# Shaping a nanobody against a bacterial DUF1330 protein

The target is a bacterial DUF1330 domain-containing protein.

Target sequence: MAIDPQEDAINALLDLPEDQPIILMNLLRFNEGGEKTYEEYVRHCKVHGPRFGVEFVYLGKGGYAMVAEDGQAWDAVWIVRYPNSKQFFALLHDADFKSGFHLRGDSLQEAVLQVTTPWDI

Starting nanobody, numbered sequentially along the chain: EVQLVESGGGLVQAGGSLRLFCAASGFTFSDYAFAWLRQAPGKRREWVATIGNDGDTEYADSVKDRFTISRDNAKNTVSLQMNSLKPEDTAIYFCARSLLPGLALYGGFYVYWGQGTQVTVSS

Predicted complex (target, then binder):
Amino acid sequence: MAIDPQEDAINALLDLPEDQPIILMNLLRFNEGGEKTYEEYVRHCKVHGPRFGVEFVYLGKGGYAMVAEDGQAWDAVWIVRYPNSKQFFALLHDADFKSGFHLRGDSLQEAVLQVTTPWDI
Amino acid sequence: EVQLVESGGGLVQAGGSLRLFCAASGFTFSDYAFAWLRQAPGKRREWVATIGNDGDTEYADSVKDRFTISRDNAKNTVSLQMNSLKPEDTAIYFCARSLLPGLALYGGFYVYWGQGTQVTVSS
Repeated sequence: MAIDPQEDAINALLDLPEDQPIILMNLLRFNEGGEKTYEEYVRHCKVHGPRFGVEFVYLGKGGYAMVAEDGQAWDAVWIVRYPNSKQFFALLHDADFKSGFHLRGDSLQEAVLQVTTPWDI
Repeated sequence: EVQLVESGGGLVQAGGSLRLFCAASGFTFSDYAFAWLRQAPGKRREWVATIGNDGDTEYADSVKDRFTISRDNAKNTVSLQMNSLKPEDTAIYFCARSLLPGLALYGGFYVYWGQGTQVTVSS
């Protein structure tokens, strides 16, 4: 049932350094017919995301899990980069983006939405 | 403590109407957006309708023109008027509050949920 972030996770994004890029890892499990609906959501994001500096790093369909426990295989993976938290929230407040946001919720049975930051080793 | 309590569900024949209510407490009601969502047995949660803190509304295609979401800031309540009910509207209906003040996302990013109220539409 978890497809939405917790309030504490959002507050953690707000505390990141002003120029900190965010790479958001999406692990997705679709509802019946949800793959088609999620494709519409991806297209919606591709129309509205770039003006906020959003970069679409990788979108892949799930396949055979070579190493996994039960429930650790996913239908799709989408990795998206935001320039910083300010642009991430600016996208969420954008009227044109908001009009299609329901497509995300309609498509998903379960998701991991994990914030990462670049690891400069 | 944030609380949302749904009421008004029940059994109704197809073609009938029901009005659901959501009583909210523990936060500044007028600052937030609210949504109704529903879940049928064995099915996923579906977004139904959203009302922004400014009163703007949006509806899922499956309920558009049949359902009306409204809010009463004086009573801290959100309502869902459901007309022309169909058997496929049978579900538990949940009231939810938006994640942040002034953020009226359609169909997502809700943090607080009520316990739900059952609506059953017989054919």

All structures and binding outcomes here are computed predictions, not laboratory measurements.

## 1. L105R/G108R/Y112N

How does L105R/G108R/Y112N alter the way the binder recognises the target? Predicted recognition worsens against the starting design, our baseline.

All three substitutions lie in CDR3, the binder's third binding loop. There, Leu105 rests against target Leu92, Lys98 and Phe101, Gly108 skims target Asp4 and Phe101, and Tyr112 hydrogen-bonds to target Glu7. Bulky, charged arginines may suit this partly greasy surface poorly, but the variant has no reliable bound structure to check.

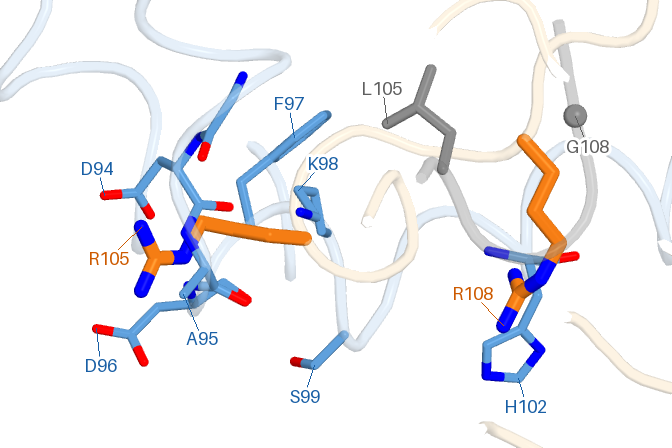
L105R/G108R overlaid on the baseline pose near target His93, Lys98 and His102, with old side chains gray, new ones orange and target residues blue. Only one of the repeated predictions is pictured each time, with dashes for its possible hydrogen bonds; the description keeps to bonds found in a majority of the models.

## 2. L105R/G108P/F109Y

Does L105R/G108P/F109Y retain less affinity than the baseline? Yes, it is predicted to retain less.

The binder's Phe109, also in CDR3, nestles among target Asp4, Pro5, Leu92, Phe101 and Leu113, and its backbone hydrogen-bonds to that aspartate. Tyrosine brings a hydroxyl to this mostly nonpolar site, while proline restricts the loop and arginine adds charge. With the variant's placement uncertain, any of these could be responsible.

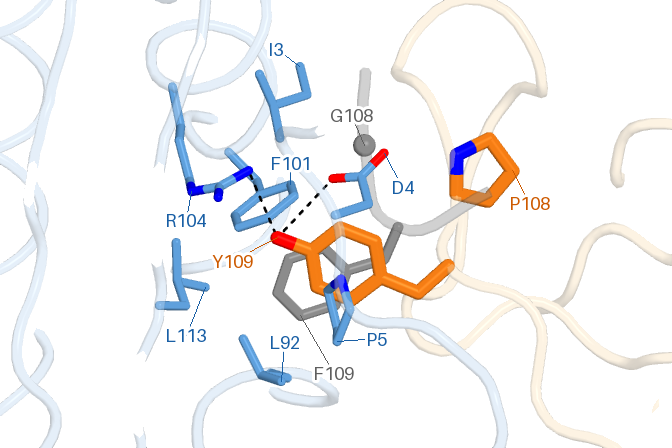
G108P/F109Y near target Asp4, Pro5, Leu92 and Phe101.

## 3. L105F/Y106D/F109Y/V111I

True or false: L105F/Y106D/F109Y/V111I would cost the binder some binding? True, computed binding weakens.

Binder Tyr106 lies along target Lys98 and Ser99 and shares a backbone hydrogen bond with target His102, while binder Val111 only grazes target Glu7. Aspartate might attract the lysine, but it gives up the ring's broad surface. No dependable complex emerges to distinguish the four effects.

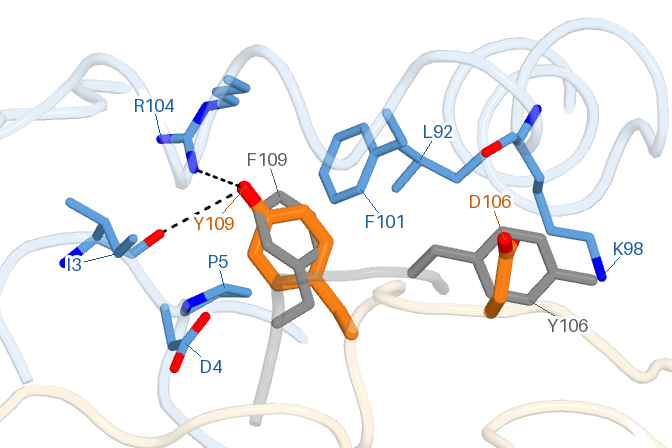
Y106D/F109Y with target Asp4, Leu92, Lys98 and Phe101.

## 4. L103H/A104P/Y110F/Y112Q

What does L103H/A104P/Y110F/Y112Q do to recognition? In the prediction, recognition worsens.

In the baseline's CDR3, Leu103 leans on target Leu92 and His93, whereas Ala104 and Tyr110 hardly reach the target. A more polar histidine could weaken that packing, and glutamine may not preserve binder Tyr112's hydrogen bond to target Glu7. Both ideas remain guesses, since the variant cannot be placed reliably.

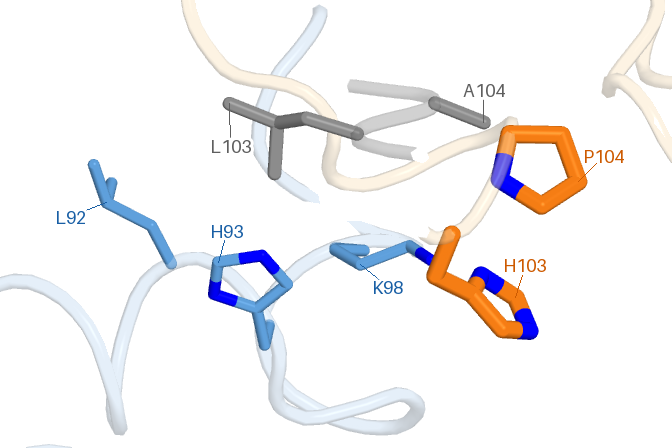
L103H/A104P superimposed on the baseline pose beside target Leu92, His93 and Lys98.

## 5. G102Q/F109Y/V111M

Does G102Q/F109Y/V111M hold the target less tightly than the baseline? Yes, its expected affinity is lower.

Binder Gly102 and Val111 sit at the fringe, brushing target His93 and Glu7 respectively. Longer side chains there may crowd the loop, or the added hydroxyl at binder position 109 may be hard to bury. The new contacts are too uncertain to decide.

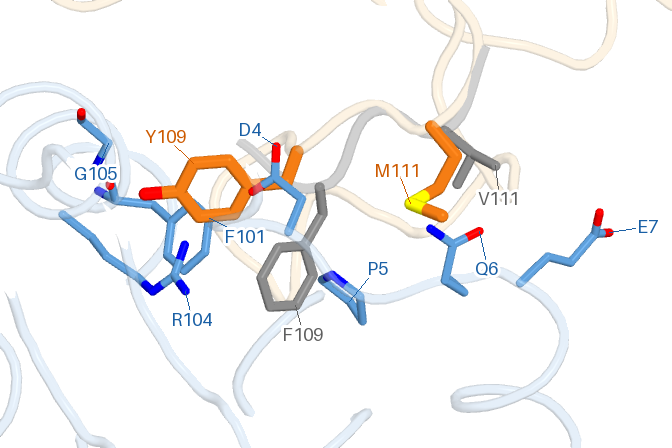
F109Y/V111M laid over the baseline pose near target Asp4, Pro5, Glu7 and Phe101.

## 6. F109L

True or false: F109L alone would weaken binding? True, some predicted binding is lost.

Leucine keeps binder position 109 hydrophobic, yet the variant finds no convincing bound arrangement. Because this substitution stands alone, it suggests that greasiness is not enough: the space between target Pro5, Leu92 and Phe101 probably needs a large, flat side chain.

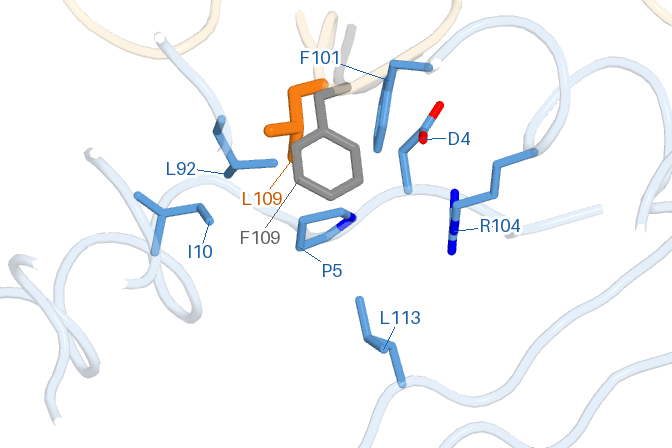
F109L among target Asp4, Pro5, Leu92 and Phe101.

## 7. L99V

How does L99V alter recognition? Predicted recognition improves greatly, and this variant becomes the baseline.

In the binder's CDR3, Leu99 touches target Glu7 and Ile10. Valine keeps both contacts and adds target Gln6, while binder Arg97 gains a salt bridge to target Glu7. The shorter side chain plausibly lets the loop settle closer to this helix.

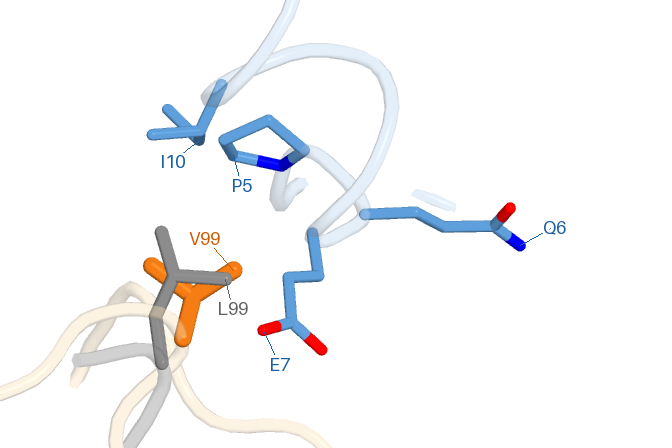
L99V beside target Pro5, Gln6, Glu7 and Ile10.

## 8. L100R/A104Q/F109A

Does L100R/A104Q/F109A retain less affinity than the new baseline? Yes, far less is predicted.

Binder Leu100 covers target Ile10 and Phe89, an unpromising place for arginine's charge. Alanine strips away the ring at binder position 109, and glutamine enlarges a residue that only skims target Lys98. Lost hydrophobic packing is a likely cause, although no trustworthy complex confirms it.

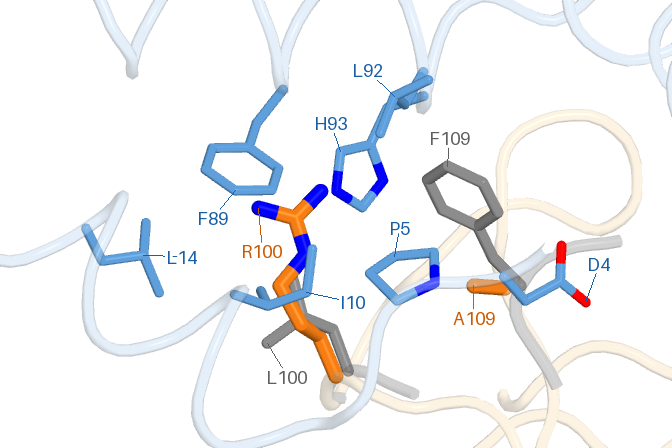
L100R/F109A overlaid on the baseline pose near target Pro5, Ile10, Phe89 and Leu92.

## 9. L100Q/L103I/F109Y/V111L

True or false: L100Q/L103I/F109Y/V111L would sacrifice binding? True, modelled binding drops sharply.

Glutamine and tyrosine add polarity where the binder meets target Ile10, Phe89 and Phe101, and isoleucine changes the shape facing target Leu92 and His93. The resulting geometry is unresolved. Every variant containing F109Y has fared worse, but always with other substitutions that could share the blame.

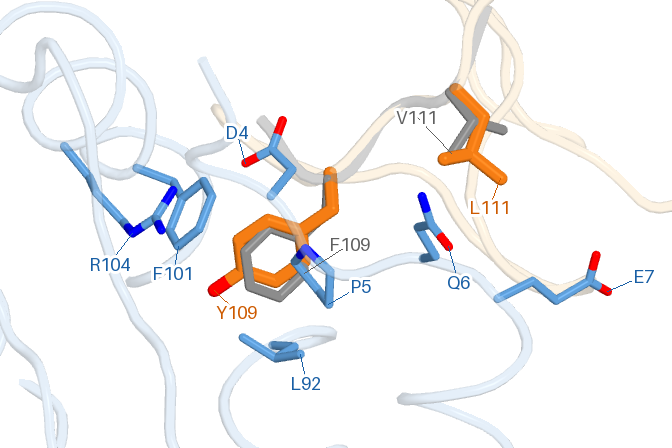
F109Y/V111L superimposed on the baseline pose by target Pro5, Glu7, Leu92 and Phe101.

## 10. R97Y/L105F/G108W/V111F

How does recognition respond to R97Y/L105F/G108W/V111F? It is computed to become much worse.

Tyrosine cannot reproduce binder Arg97's salt bridge with target Glu7. The other substitutions add bulk to CDR3, most drastically where tryptophan replaces the glycine beside target Asp4 and Phe101. Crowding is a reasonable suspicion, though the variant has no settled position on the target.

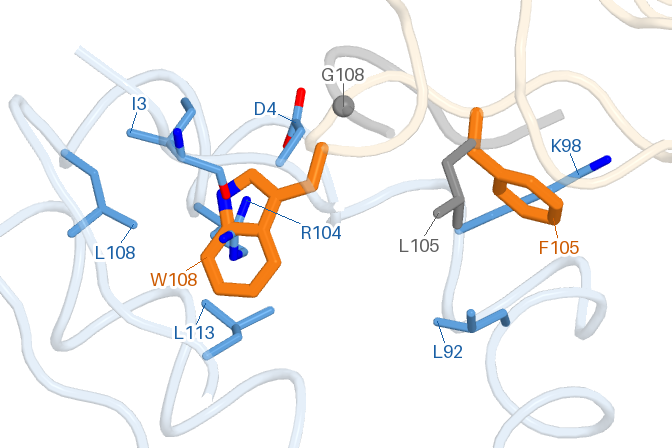
L105F/G108W laid over the baseline pose near target Asp4, Leu92, Lys98 and Arg104.

## 11. S98G/Y106P/F109W/V111A

Does S98G/Y106P/F109W/V111A retain less affinity than the baseline? No, it is predicted to hold more, and all four substitutions are carried forward.

Binder Trp109 keeps phenylalanine's contacts, including the backbone hydrogen bond to target Asp4, and extends to target Ile10 and Phe88. Binder Pro106 lets go of target Ser99 but keeps the contact with target Lys98 and the backbone bond to target His102. Binder Gly98 and Ala111 make no lasting contact, and Arg97 loses its salt bridge. Fuller packing by tryptophan is an appealing explanation, but no variant isolates it.

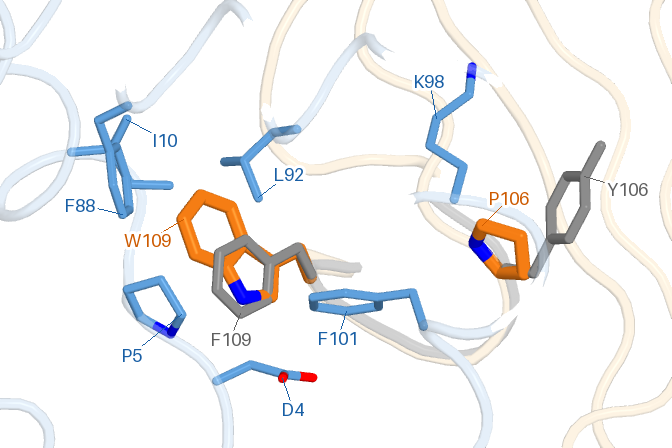
Y106P/F109W with target Ile10, Phe88, Leu92, Lys98 and Phe101.

## 12. L105F

True or false: L105F would cost some binding? True, predicted binding falls.

Phenylalanine keeps leucine's contacts with target Leu92, Lys98 and Phe101 and adds His93. However, binder Leu103 leaves target Leu92 and His93 for Ile10, and binder Leu100 picks up target Glu7. The ring seems to win its extra contact by displacing a well-seated neighbour.

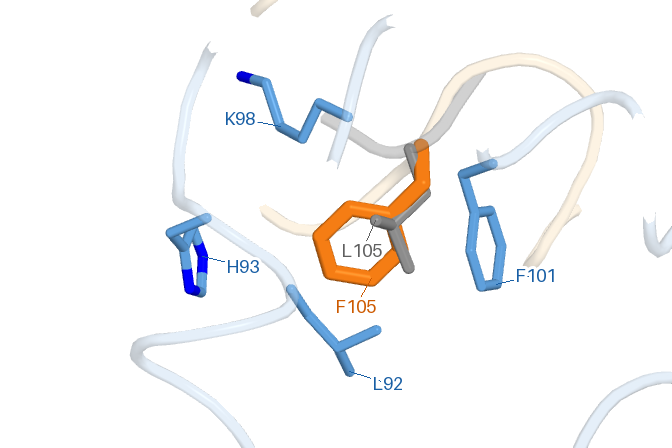
L105F against target Leu92, His93, Lys98 and Phe101.

## 13. F34M

How does F34M alter recognition? Predicted recognition is essentially unchanged, so the baseline stays.

Binder position 34 lies in CDR1, where neither side chain steadily touches the target. Binder Trp109 loses its backbone hydrogen bond to target Asp4, and the contacts do not explain why that has so little effect.

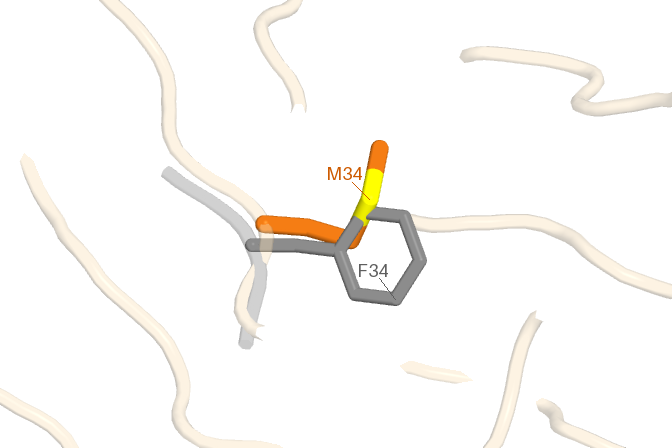
F34M, with no target residue near enough to draw.

## 14. E58Y/L100Y/P106W/G107N

Does E58Y/L100Y/P106W/G107N have less affinity than the baseline? Yes, its computed affinity is much lower.

Binder Tyr100 spreads beyond target Ile10 to Glu7, Leu14 and Phe89, and hydrogen-bonds to target Asn11. Binder Asn107 bonds to target Asp106, Tyr58 in CDR2 grazes target Lys98, and binder Arg97 regains its salt bridge. Yet the backbone bonds from binder positions 106 and 109 to target His102 and Asp4 disappear. The new side-chain contacts may come at the expense of the loop's fit.

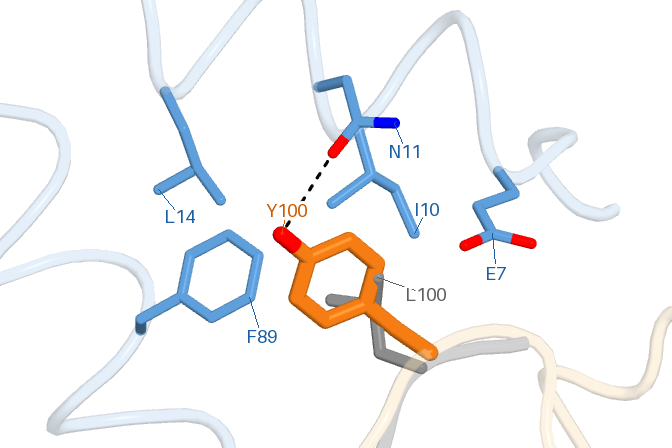
L100Y among target Glu7, Ile10, Asn11, Leu14 and Phe89.

## 15. P106F/G107N/G108R

True or false: P106F/G107N/G108R would weaken binding? True, and the predicted loss is large.

The binder's compact Pro106, Gly107 and Gly108 run past target Phe101, His102 and Gly105, with the proline's backbone bonded to the histidine. Glycine permits bends that other residues resist, so these larger replacements may distort the turn. No credible bound structure is available to show it.

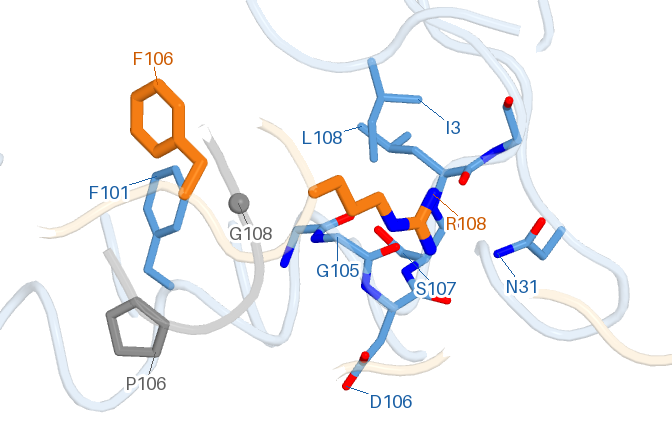
P106F/G108R overlaid on the baseline pose near target Phe101, Arg104, Gly105 and Asp106.

## 16. D31S/A33G/E58Y

What does D31S/A33G/E58Y do to recognition? Modelled recognition improves, and all three substitutions join the baseline.

In CDR2, Glu58 scarcely reaches target Ser99, whereas tyrosine lies against both target Lys98 and Ser99. A ring can pack well along lysine's hydrocarbon stem, which may help here, although the same tyrosine made only a glancing contact in variant 14. CDR1 positions 31 and 33 have no steady target contact before or after, but could contribute through loop shape.

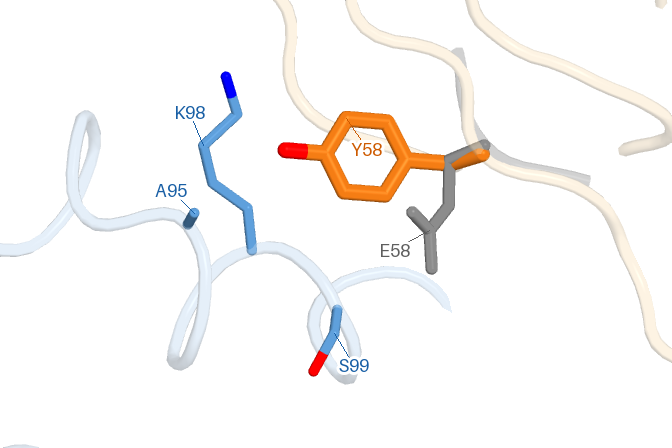
E58Y beside target Ala95, Lys98 and Ser99.

## 17. G108Y

Does G108Y retain less affinity than this baseline? Yes, it is expected to retain far less.

Where glycine merely brushes target Asp4 and Phe101, tyrosine contacts target Ile3, His102, Gly105 and Asp106, hydrogen-bonding to the last two. Meanwhile, binder Pro106 loses its backbone bond to target His102, and binder Trp109 stops packing against target Asp4. Making room for the ring apparently pulls its neighbours out of place.

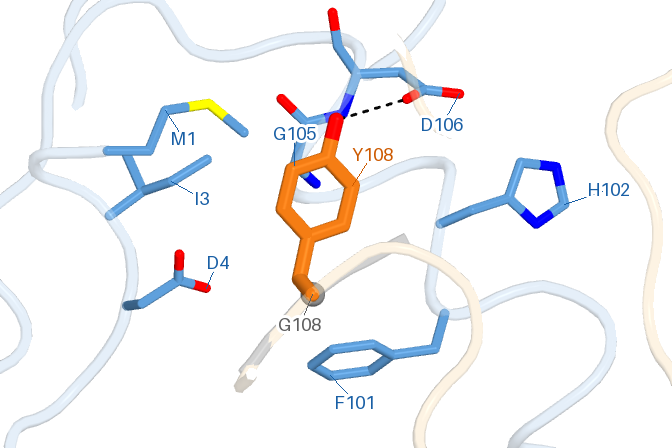
G108Y with target Ile3, His102, Gly105 and Asp106.

## 18. Y58F/L105I/P106G/G108Y

True or false: Y58F/L105I/P106G/G108Y would cost binding? True, predicted binding falls steeply.

Binder position 58 loses its hydroxyl near target Lys98 and Ser99, isoleucine reshapes the side chain facing target Leu92 and Phe101, and glycine loosens the turn. The variant's contacts cannot be assigned with confidence. G108Y was very costly alone, and these companions fail to rescue it.

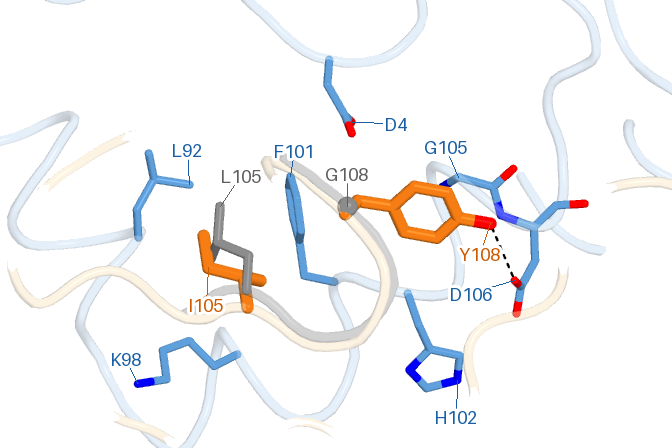
L105I/G108Y near target Leu92, Lys98, Phe101 and His102.

## The resulting design

The best design overall is variant 16, which carries D31S/A33G/E58Y/S98G/L99V/Y106P/F109W/V111A. It is predicted to bind far better than the start, with a confidently modelled interface.

Final sequence: EVQLVESGGGLVQAGGSLRLFCAASGFTFSSYGFAWLRQAPGKRREWVATIGNDGDTYYADSVKDRFTISRDNAKNTVSLQMNSLKPEDTAIYFCARGVLPGLALPGGWYAYWGQGTQVTVSS

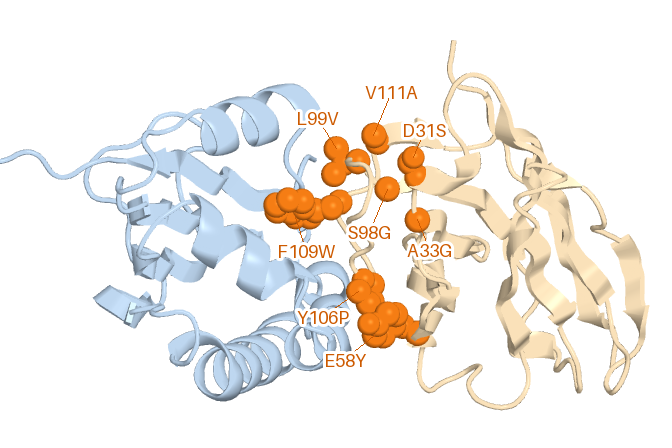
The whole final complex, with the target pale blue, the binder pale orange and side chains that differ from the start as orange spheres.

So what does this target want from a binder? The predictions favour a closely fitted, largely hydrophobic CDR3. A large aromatic side chain suits binder position 109, where tryptophan reaches target Asp4, Pro5, Ile10, Phe88, Leu92 and Phe101. Compact valine at binder position 99, against target Glu7 and Ile10, is the only substitution to give a predicted gain on its own. Leucines suit binder positions 100, 103 and 105, which together cover target Ile10, Leu92, His93 and Phe101.

The favoured loop also uses its backbone: binder Gly102, Ala104, Pro106 and Trp109 hydrogen-bond through it to target His93, Lys98, His102 and Asp4 respectively. Outside CDR3, aromatic binder residues Tyr58 and Trp47 flank the target helix bearing Lys98, Ser99 and His102, while the long framework side chain of Arg44 reaches target Asn31 and Asp106.

The predictions argue most directly against leucine at binder position 109, phenylalanine at 105 and tyrosine at 108, where every variant that replaced glycine fared worse. Evidence against polar replacements for binder Leu100 comes only from combined substitutions. Above all, the predictions favour preserving the loop's fit over adding contacts that disturb it.